# Redesigning a nanobody against BTBD19

The starting design is a 122-residue nanobody modelled against human BTB/POZ domain-containing protein 19 (BTBD19), with all three CDR loops and part of its framework touching the target.

Target: MEPLGLVVHGKAEPFSAALRSLVNNPRYSDVCFVVGQERQEVFAHRCLLACRCNFFQRLLGTEPGPGVPSPVVLSTVPTEAFLAVLEFLYTNSVKLYRHSVLEVLTAAVEYGLEELRELCLQFVVKVLDVDLVCEALQVAVTFGLGQLQERCVAFIEAHSQEALRTRGFLELSAAALLPLLRSDKLCVDEAELVRAARSWARVGAAVLERPVAEVAAPVVKELRLALLAPAELSALEEQNRQEPLIPVEQIVEAWKCHALRRGDEARGAPCRRRRGTLPREHHRFLDLSFK

Starting binder: EVQLVESGGGLVQAGGSLRLFCAASGFTVSDNYMAWLRQAPGKRREWVALIYSGGSTDYADSVKDRFTISRDNAKNTVSLQMNSLKPEDTAIYFCAKRGYYGSRFYGTYDHWGQGTQVTVSS

Predicted structure:
Amino acid sequence: MEPLGLVVHGKAEPFSAALRSLVNNPRYSDVCFVVGQERQEVFAHRCLLACRCNFFQRLLGTEPGPGVPSPVVLSTVPTEAFLAVLEFLYTNSVKLYRHSVLEVLTAAVEYGLEELRELCLQFVVKVLDVDLVCEALQVAVTFGLGQLQERCVAFIEAHSQEALRTRGFLELSAAALLPLLRSDKLCVDEAELVRAARSWARVGAAVLERPVAEVAAPVVKELRLALLAPAELSALEEQNRQEPLIPVEQIVEAWKCHALRRGDEARGAPCRRRRGTLPREHHRFLDLSFK
Amino acid sequence: EVQLVESGGGLVQAGGSLRLFCAASGFTVSDNYMAWLRQAPGKRREWVALIYSGGSTDYADSVKDRFTISRDNAKNTVSLQMNSLKPEDTAIYFCAKRGYYGSRFYGTYDHWGQGTQVTVSS
């Protein structure tokens, strides 16, 4: 004969509110984090972190010594994103904002918080716009988030002119830029795309303290120089002499396409137009080899 | 050299309005993400508003529908229109520029102004 029991439930909101009050609260705290580049102190509670997150279980598995606890340094996460993670761990809920969601997503991936990651992904897709899309693409490429990557590429293909002018575009890694430069669906002319690539490489060169040509080397073969008119190629040669971006051999192959009146895909100078390619007279011999 | 100079702070009665200005030099405001942050006495610096390089804006919940961030690209300035001010808006307000390659720190600012005091009396 088994005893009868009844599961009863208290109100969820007062319970959640009580736990929310402990986020970054030194009362009863037993760990202090030093977070981000601003090195802000954040107080937390080991039991809540360890039971909710395997990353923190392993990070905090070392017994604290007697006396004054040593702070745990987390230099790669901004304070706002870390506090959002804590709120989610404490209360199973968090409000997401467009300005910080990519950092919360990054933290969720790095801390192995699969549910928070999926919630952040849904939010990013919902608020995706021209100002966010390139940064979202970079995060997607960095962490292999294939669905987000596909959504970002499609968005940029539909809004190419605007997206290429954003600061987020200038901050893309070469790995994130390559899927864009390989796309036939970009609604931007090749002359403008060459200018965008130079702007991108200049920012990378200044930040990484490397020559522009070195920064550009992984991506420049994806520029379709055969689509440029002779006057545009001449202007590019002059710009390249002053600030090298593109290997001279690639420019020479584009001139060969003009001189021989044909394309040559085997030399990495693709002749295939993009959706935004503006017409030029010589395009007729690149497209019309069967007529 | 990058410089940010805030102005327009002062004492105002609750329910009043104030407009803050940030004059930028050494960079182009429209090529960057620009923000206003504030620090009340005894509290950490908190984000208030952001204007993206493409012109879209975001606001903290505490100021949404009361504050408006904008920029004047011809004058290379950023401003914050603050309406329906409350005593809890009392703080030093900072103008800030977001740095490049903050991929691990997308909310990280690399340059700040000196701040301007806003005091809202009840």
């Amino acid at each position: 004969m088994e005893p009868l029991g009844l599961v009863v439930h208290g109100k969820a909101e007062p319970f959640s509110a009580a736990l929310r009050s402990l986020v970054n609260n030194p009362r009863y705290s037993d760990v202090c984090f030093v977070v981000g580049q601003e090195r802000q102190e954040v107080f937390a509670h080991r039991c809540l972190l360890a039971c909710r997150c395997n990353f923190f279980q392993r990070l905090l598995g070392t017994e604290p010594g007697p006396g004054v606890p040593s702070p745990v340094v987390l230099s790669t996460v901004p304070t706002e994103a870390f506090l959002a993670v804590l709120e989610f761990l404490y209360t199973n809920s968090v409000k997401l904002y467009r300005h910080s969601v990519l950092e919360v997503l990054t933290a969720a991936v790095e801390y192995g918080l699969e549910e928070l990651r999926e919630l952040c992904l849904q939010f990013v897709v919902k608020v995706l716009d021209v100002d966010l899309v390139c940064e979202a693409l970079q995060v997607a490429v960095t962490f292999g988030l294939g669905q987000l990557q596909e959504r970002c590429v499609a968005f940029i293909e539909a809004h190419s002119q605007e997206a290429l002018r954003t600061r987020g575009f200038l901050e893309l890694s070469a790995a994130a830029l390559l899927p864009l430069l390989r796309s036939d669906k970009l609604c931007v002319d090749e002359a403008e795309l060459v200018r965008a690539a130079r702007s991108w490489a200049r920012v990378g060169a200044a930040v990484l303290e490397r020559p522009v040509a070195e920064v550009a080397a992984p991506v420049v073969k994806e520029l379709r120089l055969a689509l440029l008119a002779p006057a545009e190629l001449s202007a590019l040669e002059e710009q390249n002499r002053q600030e090298p971006l593109i290997p001279v051999e690639q420019i020479v192959e584009a001139w060969k396409c003009h001189a021989l009146r044909r394309g040559d895909e085997a030399r990495g100078a693709p002749c295939r137009r993009r959706r935004g390619t503006l017409p030029r007279e010589h395009h007729r011999f690149l497209d019309l080899s069967f007529k | 050299e990058v410089q940010l100079v805030e102005s327009g702070g002062g004492l105002v009665q609750a329910g009043g309005s104030l407009r803050l200005f940030c004059a930028a030099s050494g960079f182009t405001v429209s090529d960057n993400y620009m923000a206003w942050l504030r620090q009340a006495p005894g509290k950490r610096r908190e984000w208030v508003a952001l204007i993206y390089s493409g012109g879209s804006t975001d606001y903290a919940d505490s100021v949404k529908d009361r504050f408006t961030i904008s920029r004047d690209n011809a004058k290379n300035t950023v401003s914050l229109q603050m309406n329906s001010l409350k005593p809890e808006d009392t703080a030093i307000y900072f103008c800030a520029k977001r740095g490049y390659y903050g991929s691990r720190f997308y909310g990280t600012y690399d340059h700040w102004g000196q701040g301007t005091q806003v005091t809202v009396s009840s």

Numbering is sequential along each chain, not an antibody scheme. CDR1 meets target E135 and R167, CDR2 lies against target R98 and D131, and CDR3 reaches target E103, E110, E135 and E171. All structures and outcomes are computed, not measured: each mutation's effect is inferred from a predicted interface. Every round mutates the template, the best binder so far.

## Round 1: G54S, G102W, F105G

Would these mutations be a gain or a loss for binding?

Prediction: A gain, and this becomes the template.

Binder W102 rests against target E171 and V207, where glycine made no lasting contact. Binder S54 keeps a hydrogen bond to target D131, while G105 gives up target P78 and E103. The added aromatic surface may outweigh that loss, but the pose shifts and no mutation is isolated.

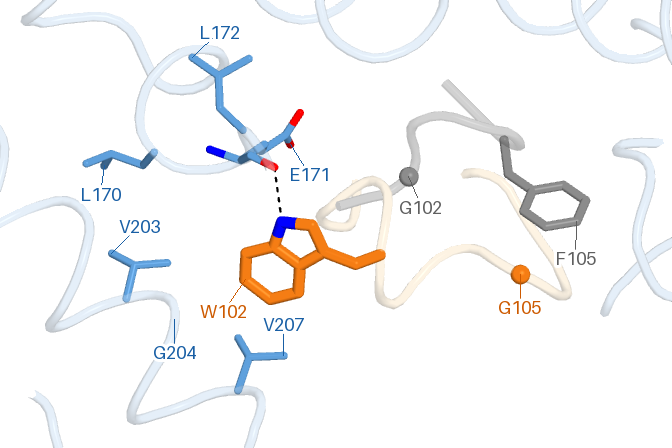
F105G and G102W near target E171, V203 and V207, with old side chains gray, new ones orange and target residues blue. Throughout, dashed lines are the polar contacts of just the one model drawn; the text goes by what most predictions agree on, which may be fewer bonds.

## Round 2: K97E, Y100E, W102Y, T108H, Y109H

Were the binder to carry these mutations, how would it fare?

Prediction: Likely far worse than the template.

In the template, Y100 and W102 cover target E171 and V207, and T108 hydrogen-bonds to target E103. The variant cannot be placed reliably. Trading an aromatic ring for an acid beside target E171 could cause repulsion, though any of the mutations may contribute.

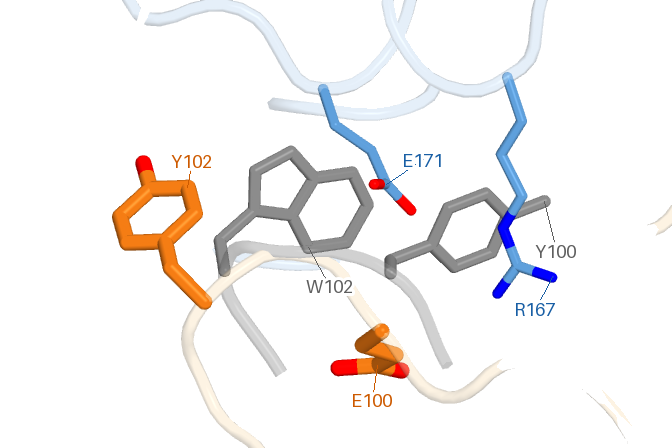
W102Y and Y100E with target R167 and E171.

## Round 3: S54G, Y101D, S103P, R104K, G107R

Could you say whether the binder attaches better after these mutations?

Prediction: Yes, it is expected to attach better, and becomes the template.

Binder R107 forms salt bridges with target E103 and E135 and hydrogen-bonds to the backbone of target H99, whereas glycine only grazed target Q37. A long, positive side chain suits this acidic patch. It plausibly offsets binder Y101's lost packing against target Q138 and V139, although the other mutations and a shifted pose blur the credit.

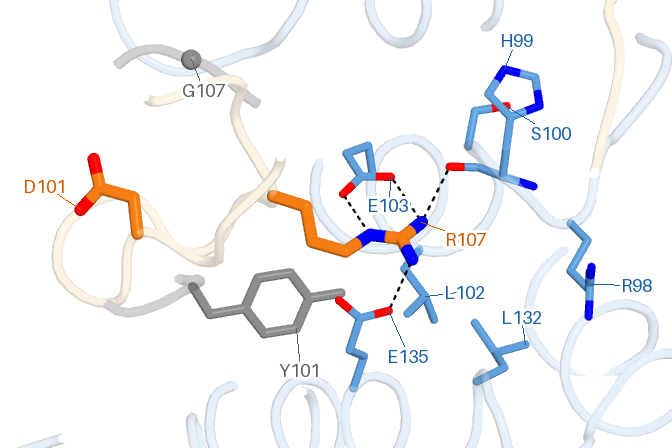
G107R and Y101D with target H99, E103 and E135.

## Round 4: S56Q, Y106N

Would this pair help or hurt binding?

Prediction: A large loss, so the template stays.

Binder S56 hydrogen-bonds to target R98 and D131. Binder Y106 lies across target T76, V77, P78, E103 and T106 and hydrogen-bonds to target E110. The variant has no dependable pose. Asparagine probably cannot replace the ring's broad surface, and glutamine may be too long for serine's place; either could be responsible.

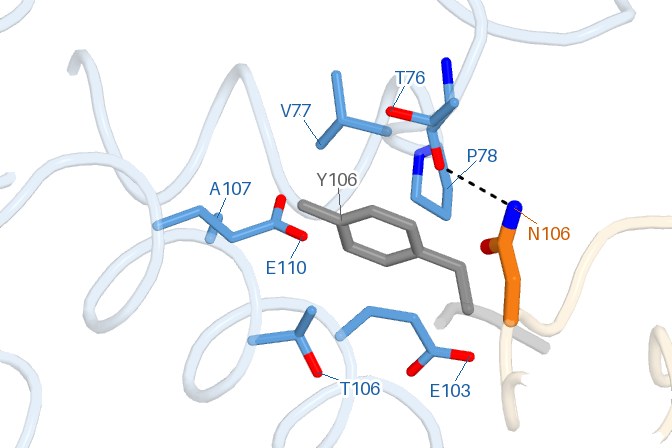
Y106N with target T76, P78, E103 and E110.

## Round 5: A35S, L50F, K104S

How would a binder carrying these mutations compare?

Prediction: Likely on par with the template, which stays.

Binder F50 settles against target H99, which leucine only brushed, but S104 loses lysine's contact with target T76. Binder position 35 has no stable contact either way. The gains and losses may cancel as the pose moves.

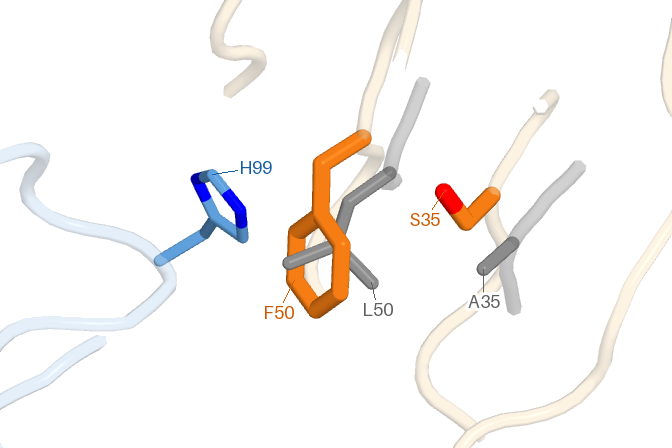
L50F and A35S with target H99.

## Round 6: K104S, T108K

Does the binder attach better after this pair?

Prediction: Yes, modelled binding improves, and both mutations carry forward.

Here binder S104 retains the contact with target T76. Binder K108 touches target Q37, as threonine did, and also reaches target T76. That extra reach may help, though lysine is not tested alone.

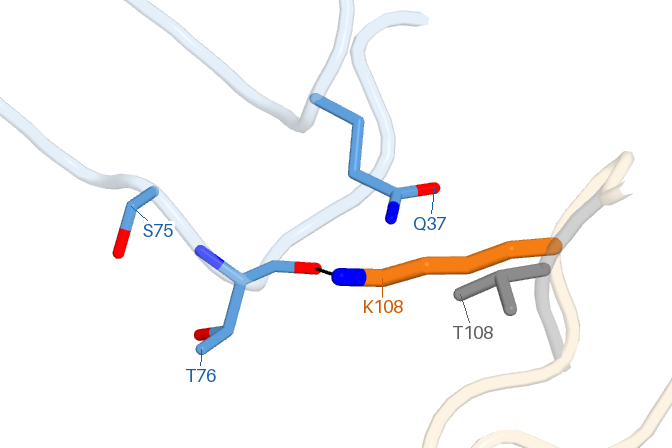
T108K with target Q37, S75 and T76.

## Round 7: L50F, G54E, K108V

Is this combination a gain or a loss for binding?

Prediction: Neither one, so the template is unchanged.

Binder E54 adds packing with target T166 and a hydrogen bond to the backbone of target R167. However, it puts negative charge beside target D131, to which glycine's backbone was bonded. Binder F50 stays against target H99, while V108 makes lighter contact than lysine. These effects may balance.

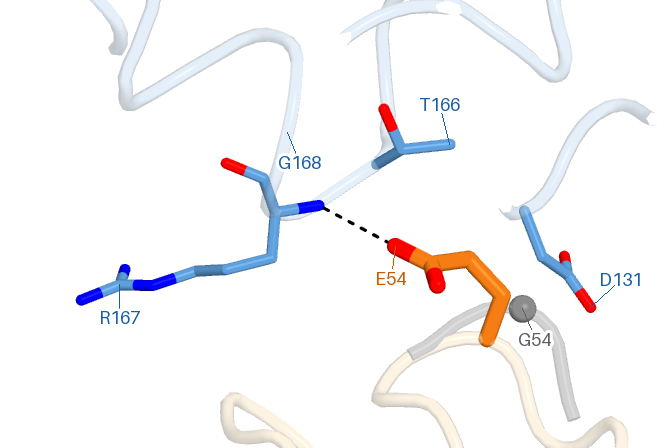
G54E with target D131, T166 and R167.

## Round 8: G54S, K108T

Were the binder to take these mutations, how would it do?

Prediction: Likely level with the template, which is retained.

Binder S54 adds a side-chain hydrogen bond to target D131, but binder S56 loses its backbone bond to that residue. Binder T108 keeps target Q37 and lets go of target T76. This looks like an even exchange.

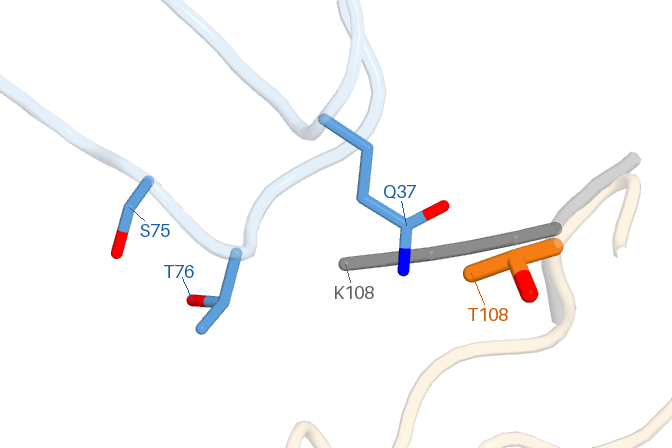
K108T with target Q37, S75 and T76.

## Round 9: L50F, A60V, K108L

Can you tell whether these mutations improve attachment?

Prediction: No, it is expected to be about as before, and none is kept.

Binder L108 trades lysine's contact with target T76 for target P78, still touching target Q37. Binder F50 remains on target H99, and V60 merely skims target Y97, which loses its hydrogen bond with binder D61. Contacts seem rearranged without net benefit.

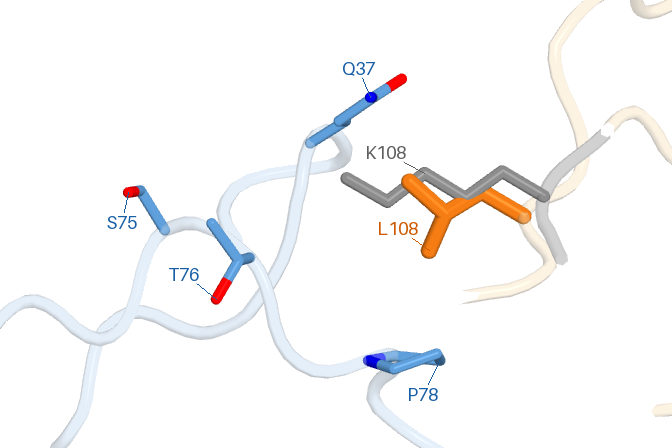
K108L with target Q37, T76 and P78.

## Round 10: L50F, K108V

Would these two be a gain or a loss for binding?

Prediction: A slight gain, giving a new template.

Binder V108 only brushes the target, where lysine lay against it. Binder F50 touches target H99 as leucine did, but binder Y52 gains contacts with that histidine, and W47 with target Y97. Better packing around the new ring may explain the edge. Round 7 differs only by G54E, suggesting that glutamate carries a small cost there.

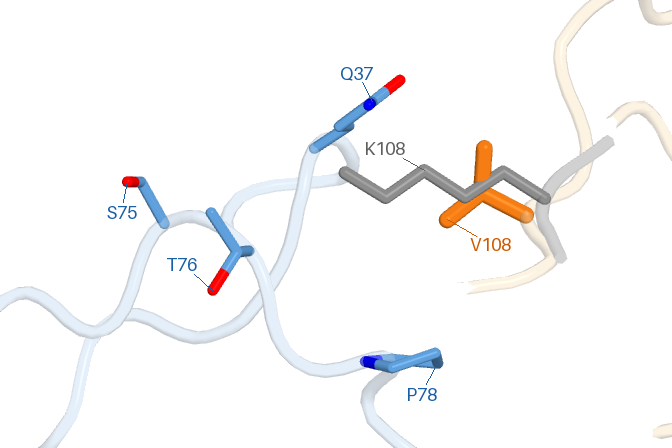
K108V with target Q37, T76 and P78.

## Round 11: S104H, V108T

How would the binder fare with this pair?

Prediction: Likely worse than the template, which stands.

Binder H104 touches target T76 just as serine did, and position 108 remains peripheral, so the local contacts explain little. Elsewhere, binder Y52 loses packing against target H99, and Y100 against target E171, suggesting an indirect cost.

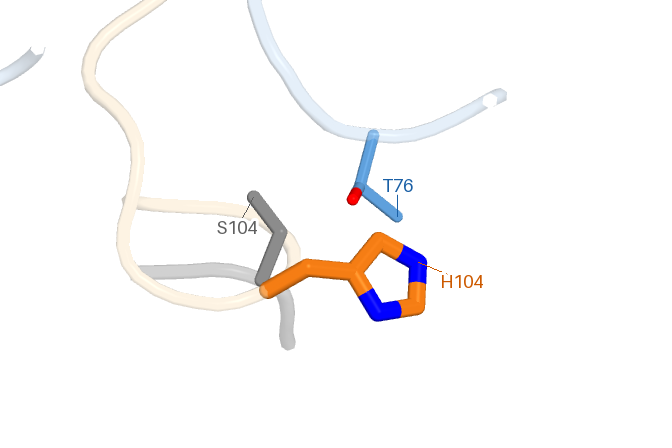
S104H with target T76.

## Round 12: A60V, D101N

Would you say the binder attaches better with these mutations?

Prediction: No, it is computed to attach less well, so both are dropped.

Binder position 101 loses its charge and goes from grazing target Q37 to grazing target E171; binder V60 hardly meets target Y97. The cause is unclear, although binder W102 parts from target V207 and binder D61 loses its bond to target Y97.

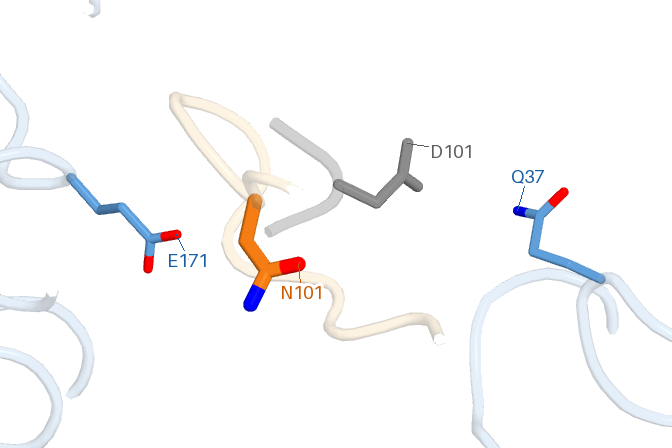
D101N with target Q37 and E171.

## Round 13: D31E

Would this mutation strengthen or weaken binding?

Prediction: Neither, and the template stays.

Both acids at binder position 31 only skim target R167. Lengthening a marginal side chain without altering its charge apparently matters little.

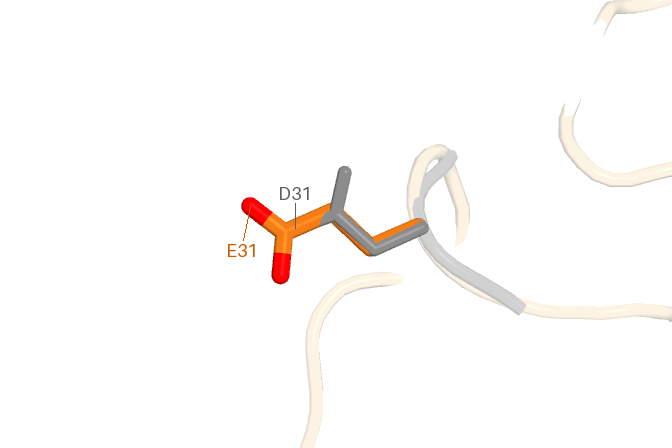
D31E, with no target residue close enough to draw.

## Round 14: A60V, S104T

Were the binder to carry this pair, where would it stand?

Prediction: Likely on par with the template, so neither is kept.

Binder T104 preserves serine's contact with target T76, as a similar small, polar residue might, and V60 again just grazes target Y97. A60V appears in neutral combinations here and in round 9, hinting that round 12's loss involves D101N.

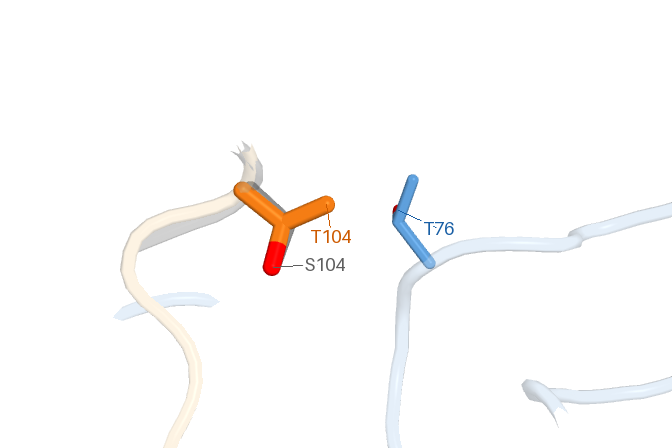
S104T with target T76.

## The final design

The best design comes from round 10 and is predicted to bind far better than the start. It carries L50F, Y101D, G102W, S103P, R104S, F105G, G107R and T108V, and its interface is modelled with confidence.

Final binder: EVQLVESGGGLVQAGGSLRLFCAASGFTVSDNYMAWLRQAPGKRREWVAFIYSGGSTDYADSVKDRFTISRDNAKNTVSLQMNSLKPEDTAIYFCAKRGYDWPSGYRVYDHWGQGTQVTVSS

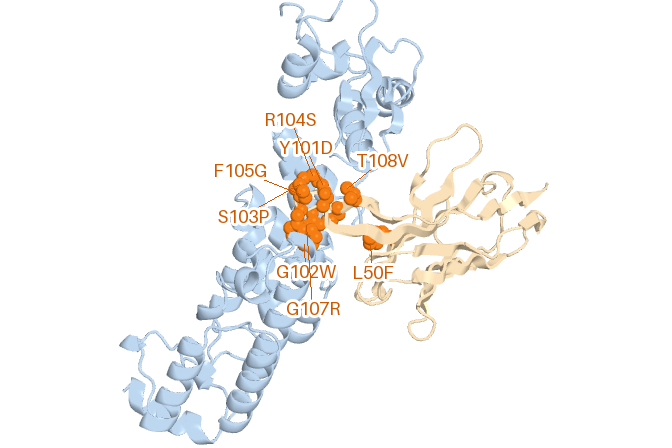
The final complex, with the target pale blue, the binder pale orange and side chains that differ from the start as orange spheres.

## What BTBD19 wants from a binder

The predictions favor a CDR3 that combines positive charge with aromatic surface. Binder R107 bridges target E103 and E135, with binder R98 also pairing with the latter. Binder Y100 and W102 cover the patch around target E171 and V207, while binder Y106 spans target T76, P78 and E110.

In CDR2, they favor glycine or serine at 54 and serine at 56 beside target D131, with aromatics around target H99. Binder D58 and D61 complement target R98 and K95. Binder positions 31, 104 and 108 tolerate some variety.

The combinations most worth avoiding are those that strip the ring from binder Y100 or Y106. Those containing S104H or D101N are also disfavored, as is, slightly, an acid at binder position 54. Because most mutations come in groups, these single-residue preferences remain inferences.